Student: The target is a DUF3253 domain-containing protein from Dikarya.

Target sequence: MSFLEKKILAMTEAREYPKTICPSEVARALTEDELHSLDCSDWRAAMDPIRREAWSLKERSLLDITQKGEVVAAHDLDEIHGPVRLRRIPEGSGSQQDP

Starting minibinder: QSARELERVFKRLIRSGKYDLEEIVDALWDYFDEYPDEAYEIAKELIKEFGKRRVARAFADFYDQMPNAYATKLFYRILMGLGFDDFLEEYLRQ

Modelled complex:
């Protein structure tokens, strides 16, 4: 799991379901070293990598990508247009067992 | 539906207490450029319910993802028109 996926999951989990974060919150939280490792000159350049990692997490059912309060119905990332929000899907949320 | 009905619907959503600020702004997104006067009135209602700084951040989050000329103009109109000068200055430094 990449550091970017870990950061996305940590920040969305901290927000607590069903609340969401903006992808730019992740981008703005990146350190200079993390931006450098992504070959990004600033936080805005990291938006595309974050968008791609968020899609990967969505495909693995770890993350919802929402628009206007609803999970997007897109079949791939290129179909999503306009601003999105990110929401952690709770793991074992109905389970009584420890993870 | 009419611009007046849009304003009424959003004010009802805000006053209901059922929806978080970010959900309301997300739902309002497509209407900012078509109904800027109504968006301004809705923003005033959001401020009453959620507070100035939280509302400014919610709009800034959407601007972060759509930095086109029209979105810039609307974002500044809302923030400047509602007295968020300190927040806007802080935002522009980043």
């Amino acid at each position: 799991m990449s550091f970017l996926e870990k950061k996305i999951l940590a920040m969305t989990e901290a927000r607590e379901y069903p609340k969401t974060i903006c992808p730019s919150e992740v981008a703005r939280a990146l350190t200079e070293d993390e931006l450098h490792s992504l070959d990004c000159s600033d936080w805005r350049a990291a938006m595309d990598p974050i968008r791609r990692e968020a899609w990967s997490l969505k495909e693995r059912s770890l993350l919802d990508i929402t628009q206007k309060g609803e999970v997007v119905a897109a079949h791939d990332l290129d179909e999503i247009h306009g601003p999105v929000r990110l929401r952690r899907i709770p793991e074992g949320s109905g389970s009584q067992q420890d993870p | 539906q009419s611009a007046r009905e849009l304003e009424r619907v959003f004010k009802r959503l805000i006053r209901s207490g059922k929806y978080d600020l970010e959900e309301i702004v997300d739902a309002l997104w497509d209407y900012f450029d078509e109904y800027p006067d109504e968006a301004y009135e809705i923003a005033k209602e959001l401020i009453k319910e959620f507070g100035k700084r939280r509302v400014a951040r919610a709009f800034a989050d959407f601007y972060d993802q759509m930095p086109n000329a029209y979105a810039t103009k609307l974002f500044y109109r809302i923030l400047m028109g509602l007295g968020f000068d300190d927040f806007l200055e802080e935002y522009l430094r980043q």

All structures and binding effects discussed here are predicted rather than measured.

What do E22D, D26F and D61R do to the binder?

Tutor: Predicted binding is greatly reduced. Originally, binder Glu22 rests against target Arg85, Asp26 hydrogen-bonds to the backbone of target Lys68, and Asp61 forms a salt bridge with Arg85. The variant has no reliable pose. Phenylalanine cannot make that hydrogen bond, and arginine may repel Arg85, but neither effect is isolated.

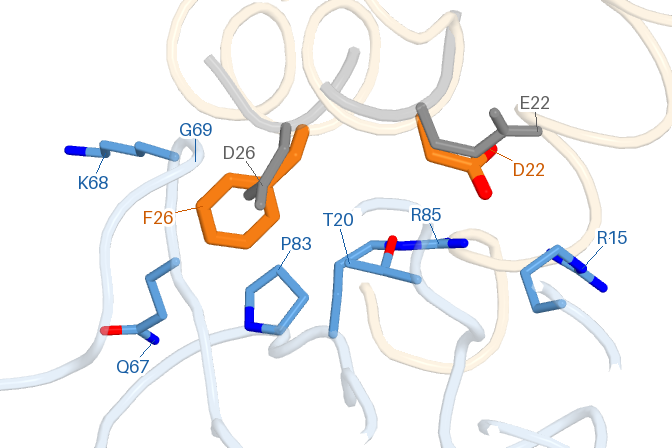
D26F and E22D are overlaid on the earlier pose near target Lys68 and Arg85, with old side chains gray, new ones orange and target residues blue. Here and below, any dashes link polar atoms that lie close in one sampled model; some don't hold up in repeat predictions, and the text doesn't count them.

Student: What about K18A, D61H and Y91F?

Tutor: The calculation strongly disfavors them, and cannot place the binder reliably. Binder Lys18 starts without a steady contact, and Tyr91 only grazes target Arg28 and Arg44. That makes losing the charge of binder Asp61, in helix 4, the likeliest cause.

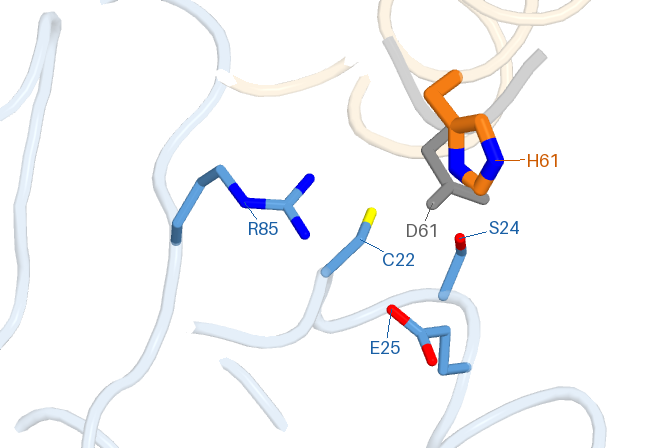
D61H is shown with target Cys22, Ser24, Glu25 and Arg85.

Student: And D64T alone?

Tutor: It is predicted to impair binding severely. Binder Asp64, in helix 4, hydrogen-bonds to target Ser24, lies against Trp43 and forms a salt bridge with Arg28, while its backbone bonds to Arg44. With threonine, no dependable pose emerges. A neutral, branched side chain probably cannot replace the carboxylate here.

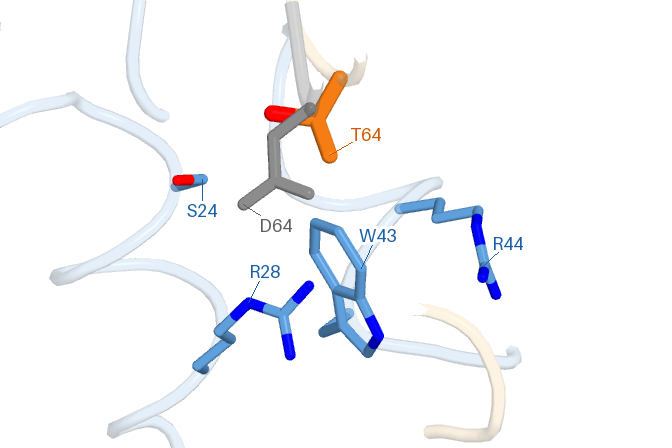
D64T appears among target Ser24, Arg28, Trp43 and Arg44.

Student: How do E22D, Q65K and P67D fare?

Tutor: This variant is far inferior by the score, and its placement is uncertain. Binder Gln65 normally nestles against target Cys22, Pro23 and Pro83 and hydrogen-bonds to the Val84 backbone. Lysine may suit that largely nonpolar site poorly, although the other substitutions could contribute.

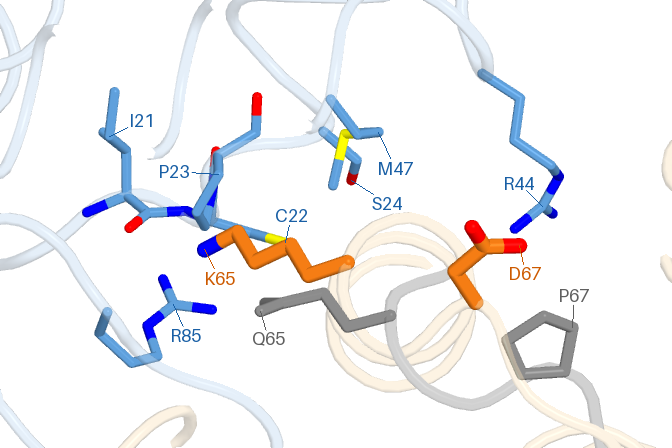
Q65K and P67D are overlaid on the earlier pose near target Cys22, Pro23 and Arg44.

Student: What happens with D20M, F62Y and Q65D?

Tutor: The predicted effect is strongly negative, with no trustworthy pose. In the starting binder, Asp20 has no steady partner and Phe62 lies against target Pro83. Aspartate at binder position 65 is charged and shorter than glutamine, so it may miss the bond to target Val84, but its share of the loss is unknown.

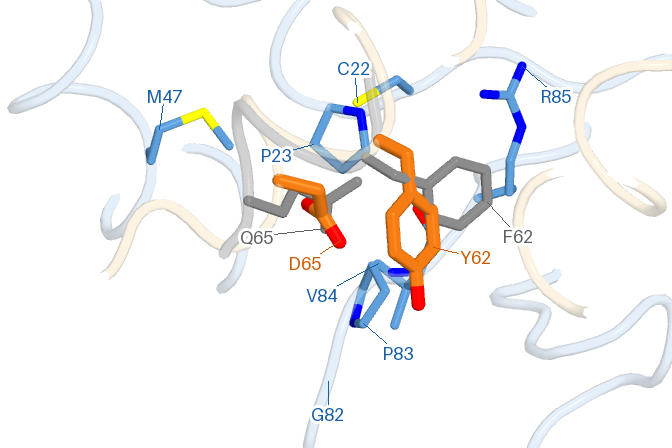
Q65D and F62Y are overlaid on the earlier pose beside target Pro23, Pro83 and Val84.

Student: What does P67E do alone?

Tutor: Predicted binding is reduced. Binder Pro67 sits in a loop and only brushes target Arg44. Glutamate might seem a natural partner for arginine, but the variant has no settled pose to show such a pair. The contacts leave this loss unexplained.

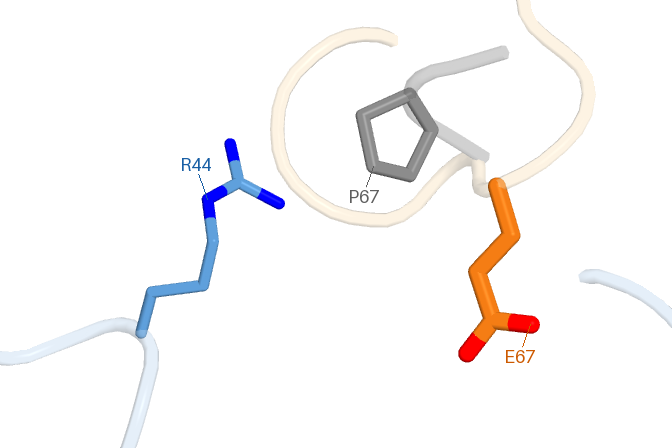
P67E is overlaid on the earlier pose next to target Arg44.

Student: How about K18A, E23D and F62Q?

Tutor: These are favored by the calculation, and all carry forward in the best design so far. Binder Ala18, like the lysine, has no steady contact. Asp23 in helix 2 grazes target Thr20, Lys68, Gly69 and Arg85, where glutamate has no lasting partner. Binder Gln62 keeps phenylalanine's contact with target Pro83, so an aromatic ring seems unnecessary there. No single substitution can take the credit.

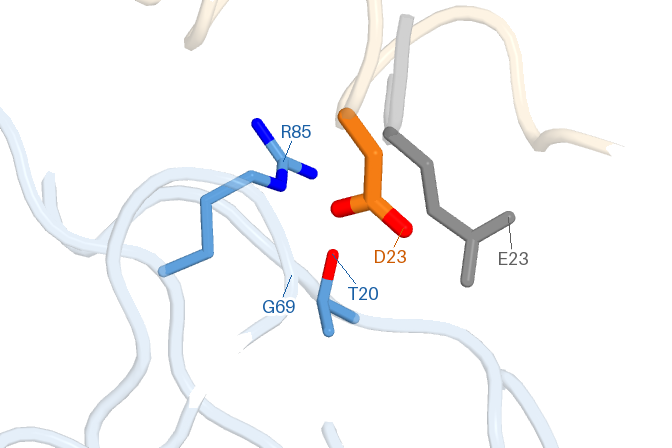
E23D is shown near target Thr20, Gly69 and Arg85.

Student: What follows from adding Q65E, M66L and K73R?

Tutor: Predicted binding is sharply reduced, and the pose becomes unreliable. Beforehand, binder Met66 touches target Gly82 and Pro83, while binder Lys73 has no steady contact. Glutamate resembles binder Gln65 in shape but cannot donate a hydrogen bond to the target backbone, which offers a plausible explanation.

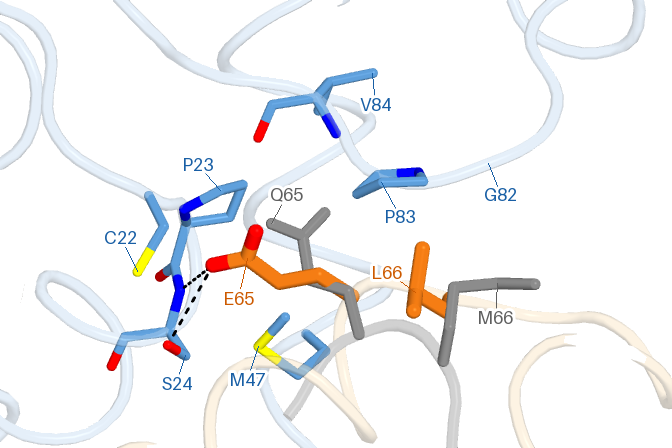
Q65E and M66L appear with target Pro23, Gly82, Pro83 and Val84.

Student: And A27I?

Tutor: It is predicted to improve binding greatly, and joins the best design so far. Both alanine and isoleucine at this helix 2 position contact target Lys68. Lysine has a long hydrocarbon stem beneath its charged tip, and the larger isoleucine probably covers it better.

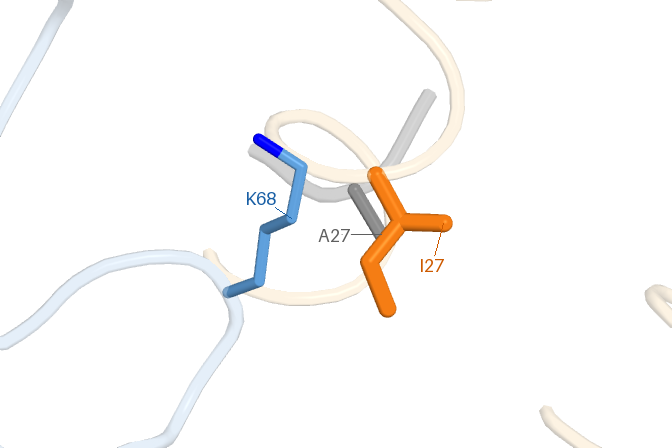
A27I is shown beside target Lys68.

Student: What does D64T do in this background?

Tutor: Again the calculation strongly disfavors it. Binder Thr64 still lies against target Ser24 and Trp43, but the Ser24 hydrogen bond, the Arg28 salt bridge and the backbone bond to Arg44 disappear. Binder Tyr91 gains contact with Arg28, yet packing apparently cannot replace those polar interactions.

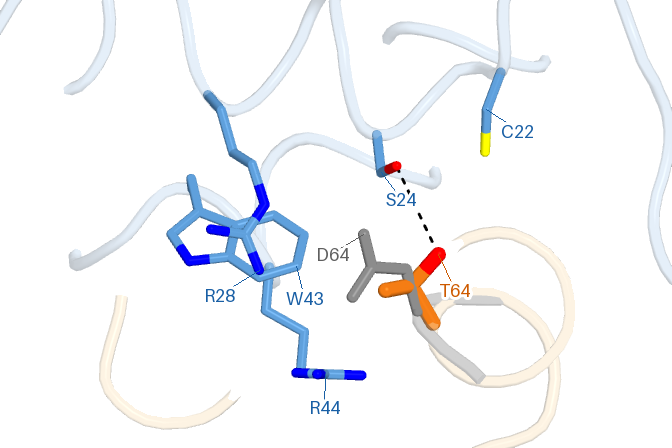
D64T is drawn with target Ser24, Arg28, Trp43 and Arg44.

Student: What about Y19D, D20W and I27D?

Tutor: The variant is far inferior by the score to the best design so far. The salt bridge to target Lys19 passes from binder loop position 20 to the new Asp19, and Trp20 finds no steady partner. Binder Asp27 hardly reaches target Lys68, and binder Asp23 loses its packing against target Lys68 and Gly69. Removing the isoleucine probably matters, given its effect alone.

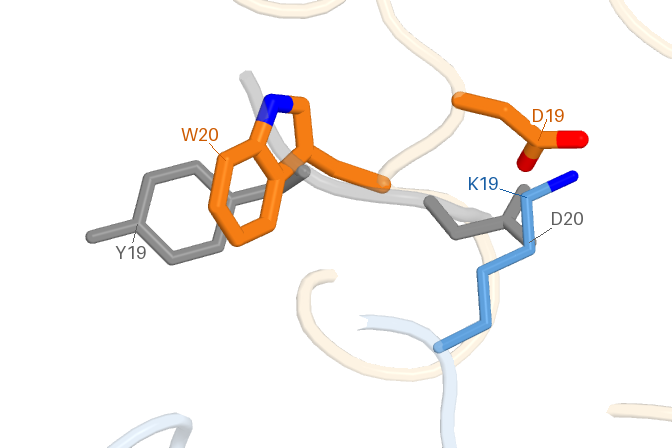
Y19D and D20W are shown near target Lys19, with the old binder overlaid on the new pose.

Student: How does D64S compare?

Tutor: Its predicted effect is strongly negative. Binder Ser64 merely skims target Trp43 and Met47, losing aspartate's polar contacts. Binder Asp61 gains a hydrogen bond to target Ser24 but gives up its salt bridge with Arg85. As with threonine, a hydroxyl seems a poor replacement for the carboxylate.

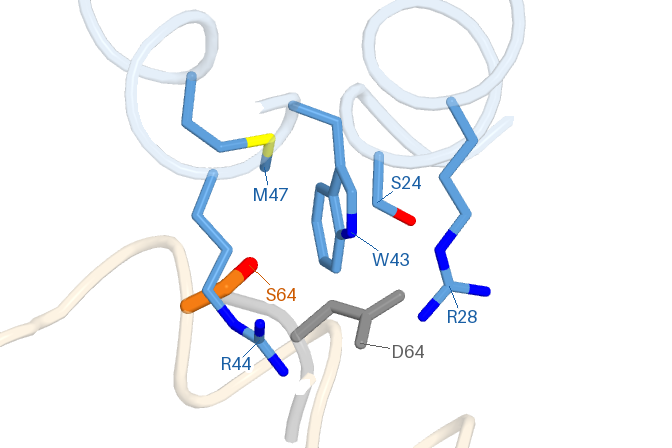
D64S appears with target Ser24, Arg28, Trp43, Arg44 and Met47.

Student: What is the effect of E22T?

Tutor: Predicted binding is much reduced. Binder Thr22, in helix 2, keeps the contact with target Arg85 and even adds a hydrogen bond to it. However, binder Asp61 loses its salt bridge to that arginine, and binder Asp23 trades its packing against target Lys68 and Gly69 for a hydrogen bond to Thr20. The new bonds appear to be worth less than the contacts lost.

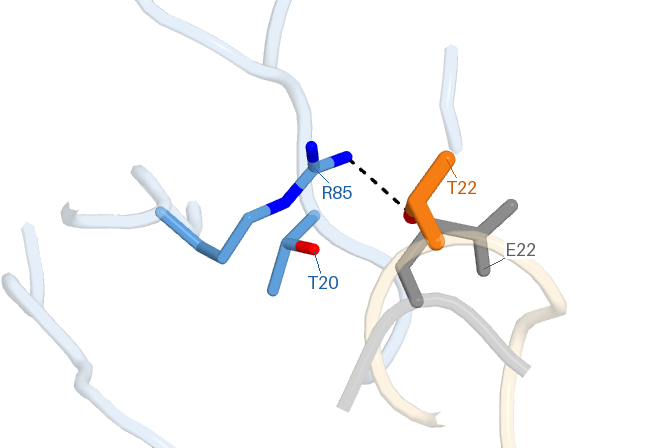
E22T is shown with target Thr20 and Arg85.

Student: And L21P, V55L and F87E?

Tutor: They are disfavored by the calculation. None of these binder positions steadily touches the target, before or after. Elsewhere, binder Asp23 and Asp26 stop packing against target Lys68, although Asp23 gains bonds to target Thr20 and Arg85. The effect is presumably indirect, perhaps through proline disturbing helix 2 or the other substitutions altering the binder's internal packing.

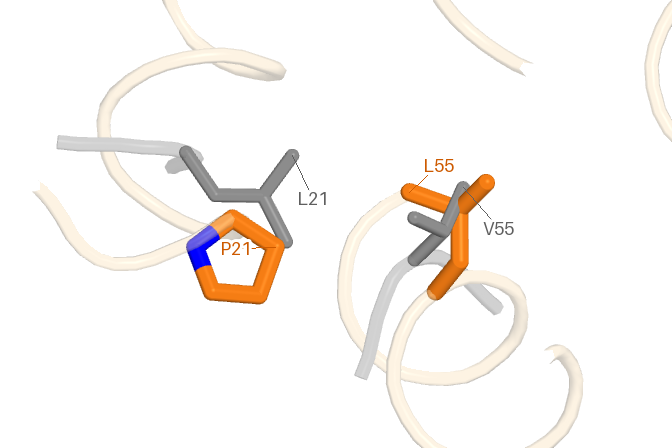
L21P and V55L are shown with no target residue near enough to draw.

Student: What do E22G, W29F and D30S give?

Tutor: They are predicted to impair binding heavily. Binder Gly22 scarcely touches target Arg85, and Ser30 loses aspartate's salt bridge to target Lys68. Binder position 29 has no steady contact with either side chain in this background. The pose shifts, and binder Asp23 and Asp26 lose their packing against Lys68. Removing the acids may loosen helix 2's hold, though the effects cannot be separated.

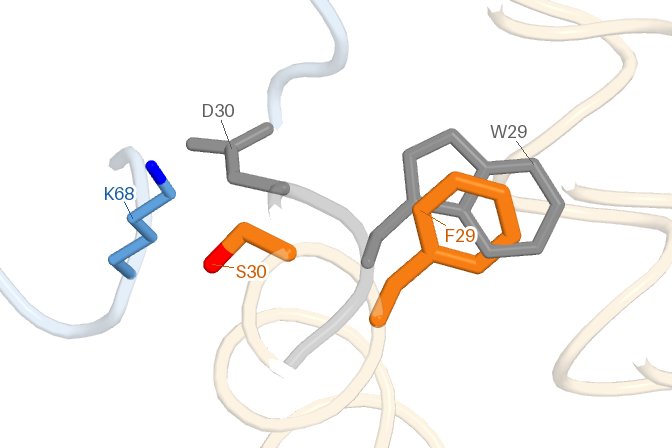
D30S and W29F are drawn with target Lys68.

Student: How about V9F, M66L and P67Q?

Tutor: Predicted binding is improved, and these substitutions are kept. Binder position 9, in helix 1, still has no steady target contact. Binder Leu66 retains methionine's contact with target Pro83 but not Gly82, and binder Gln67 only brushes target Arg44, against which proline packs in the preceding design. These contacts do not explain the gain. Still, M66L is tolerated here, which points toward Q65E in the earlier variant containing both.

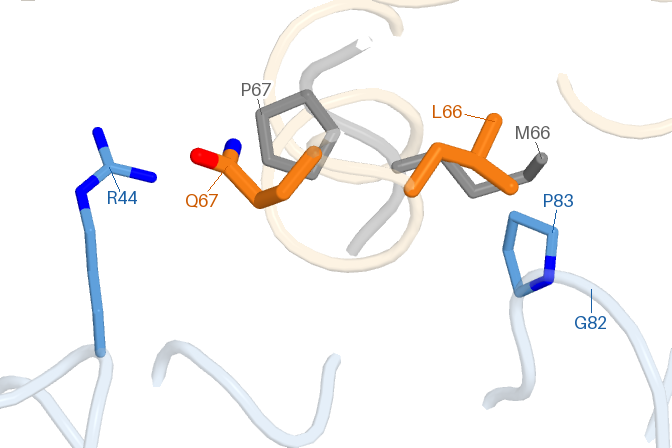
M66L and P67Q appear near target Arg44, Gly82 and Pro83.

Student: Which design is best overall?

Tutor: The one carrying V9F, K18A, E23D, A27I, F62Q, M66L and P67Q. Its predicted binding is far better than the starting design's, and its interface is modelled with confidence.

Final sequence: QSARELERFFKRLIRSGAYDLEDIVDILWDYFDEYPDEAYEIAKELIKEFGKRRVARAFADQYDQLQNAYATKLFYRILMGLGFDDFLEEYLRQ

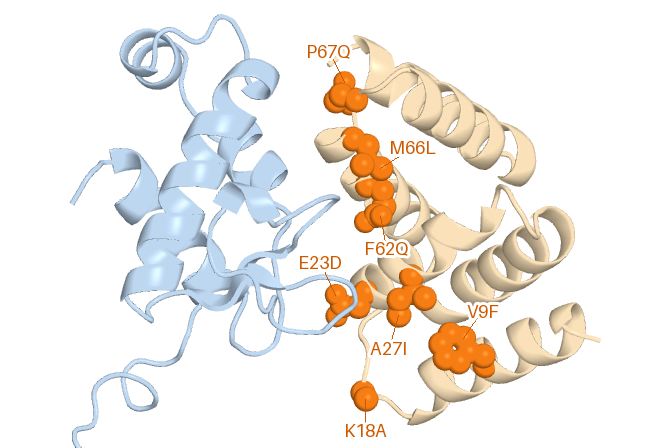
The final complex shows the target in pale blue and the binder in pale orange, with side chains that differ from the start as orange spheres.

Student: What does this target want from a binder?

Tutor: The predictions favor acidic groups placed against the target's basic residues, supported by close packing. On binder helix 4, they favor Asp64 for target Ser24 and Arg28, Asp61 for target Arg85, and a neutral Gln65 for the target's Val84 backbone. The evidence is clearest for Asp64, since the others change only in combinations. Binder Gln62 and Leu66 suffice to pack against target Pro83.

On binder helix 2, they favor Glu22 against target Arg85, and Asp23, Asp26, Asp30 and the hydrophobic Ile27 around target Lys68.

They disfavor serine or threonine at binder position 64, threonine at 22 and glutamate at 67. Less directly, they argue against a charge at 65 or 27, removing the acid at 61, and gaining new polar bonds at the cost of the packing around target Lys68.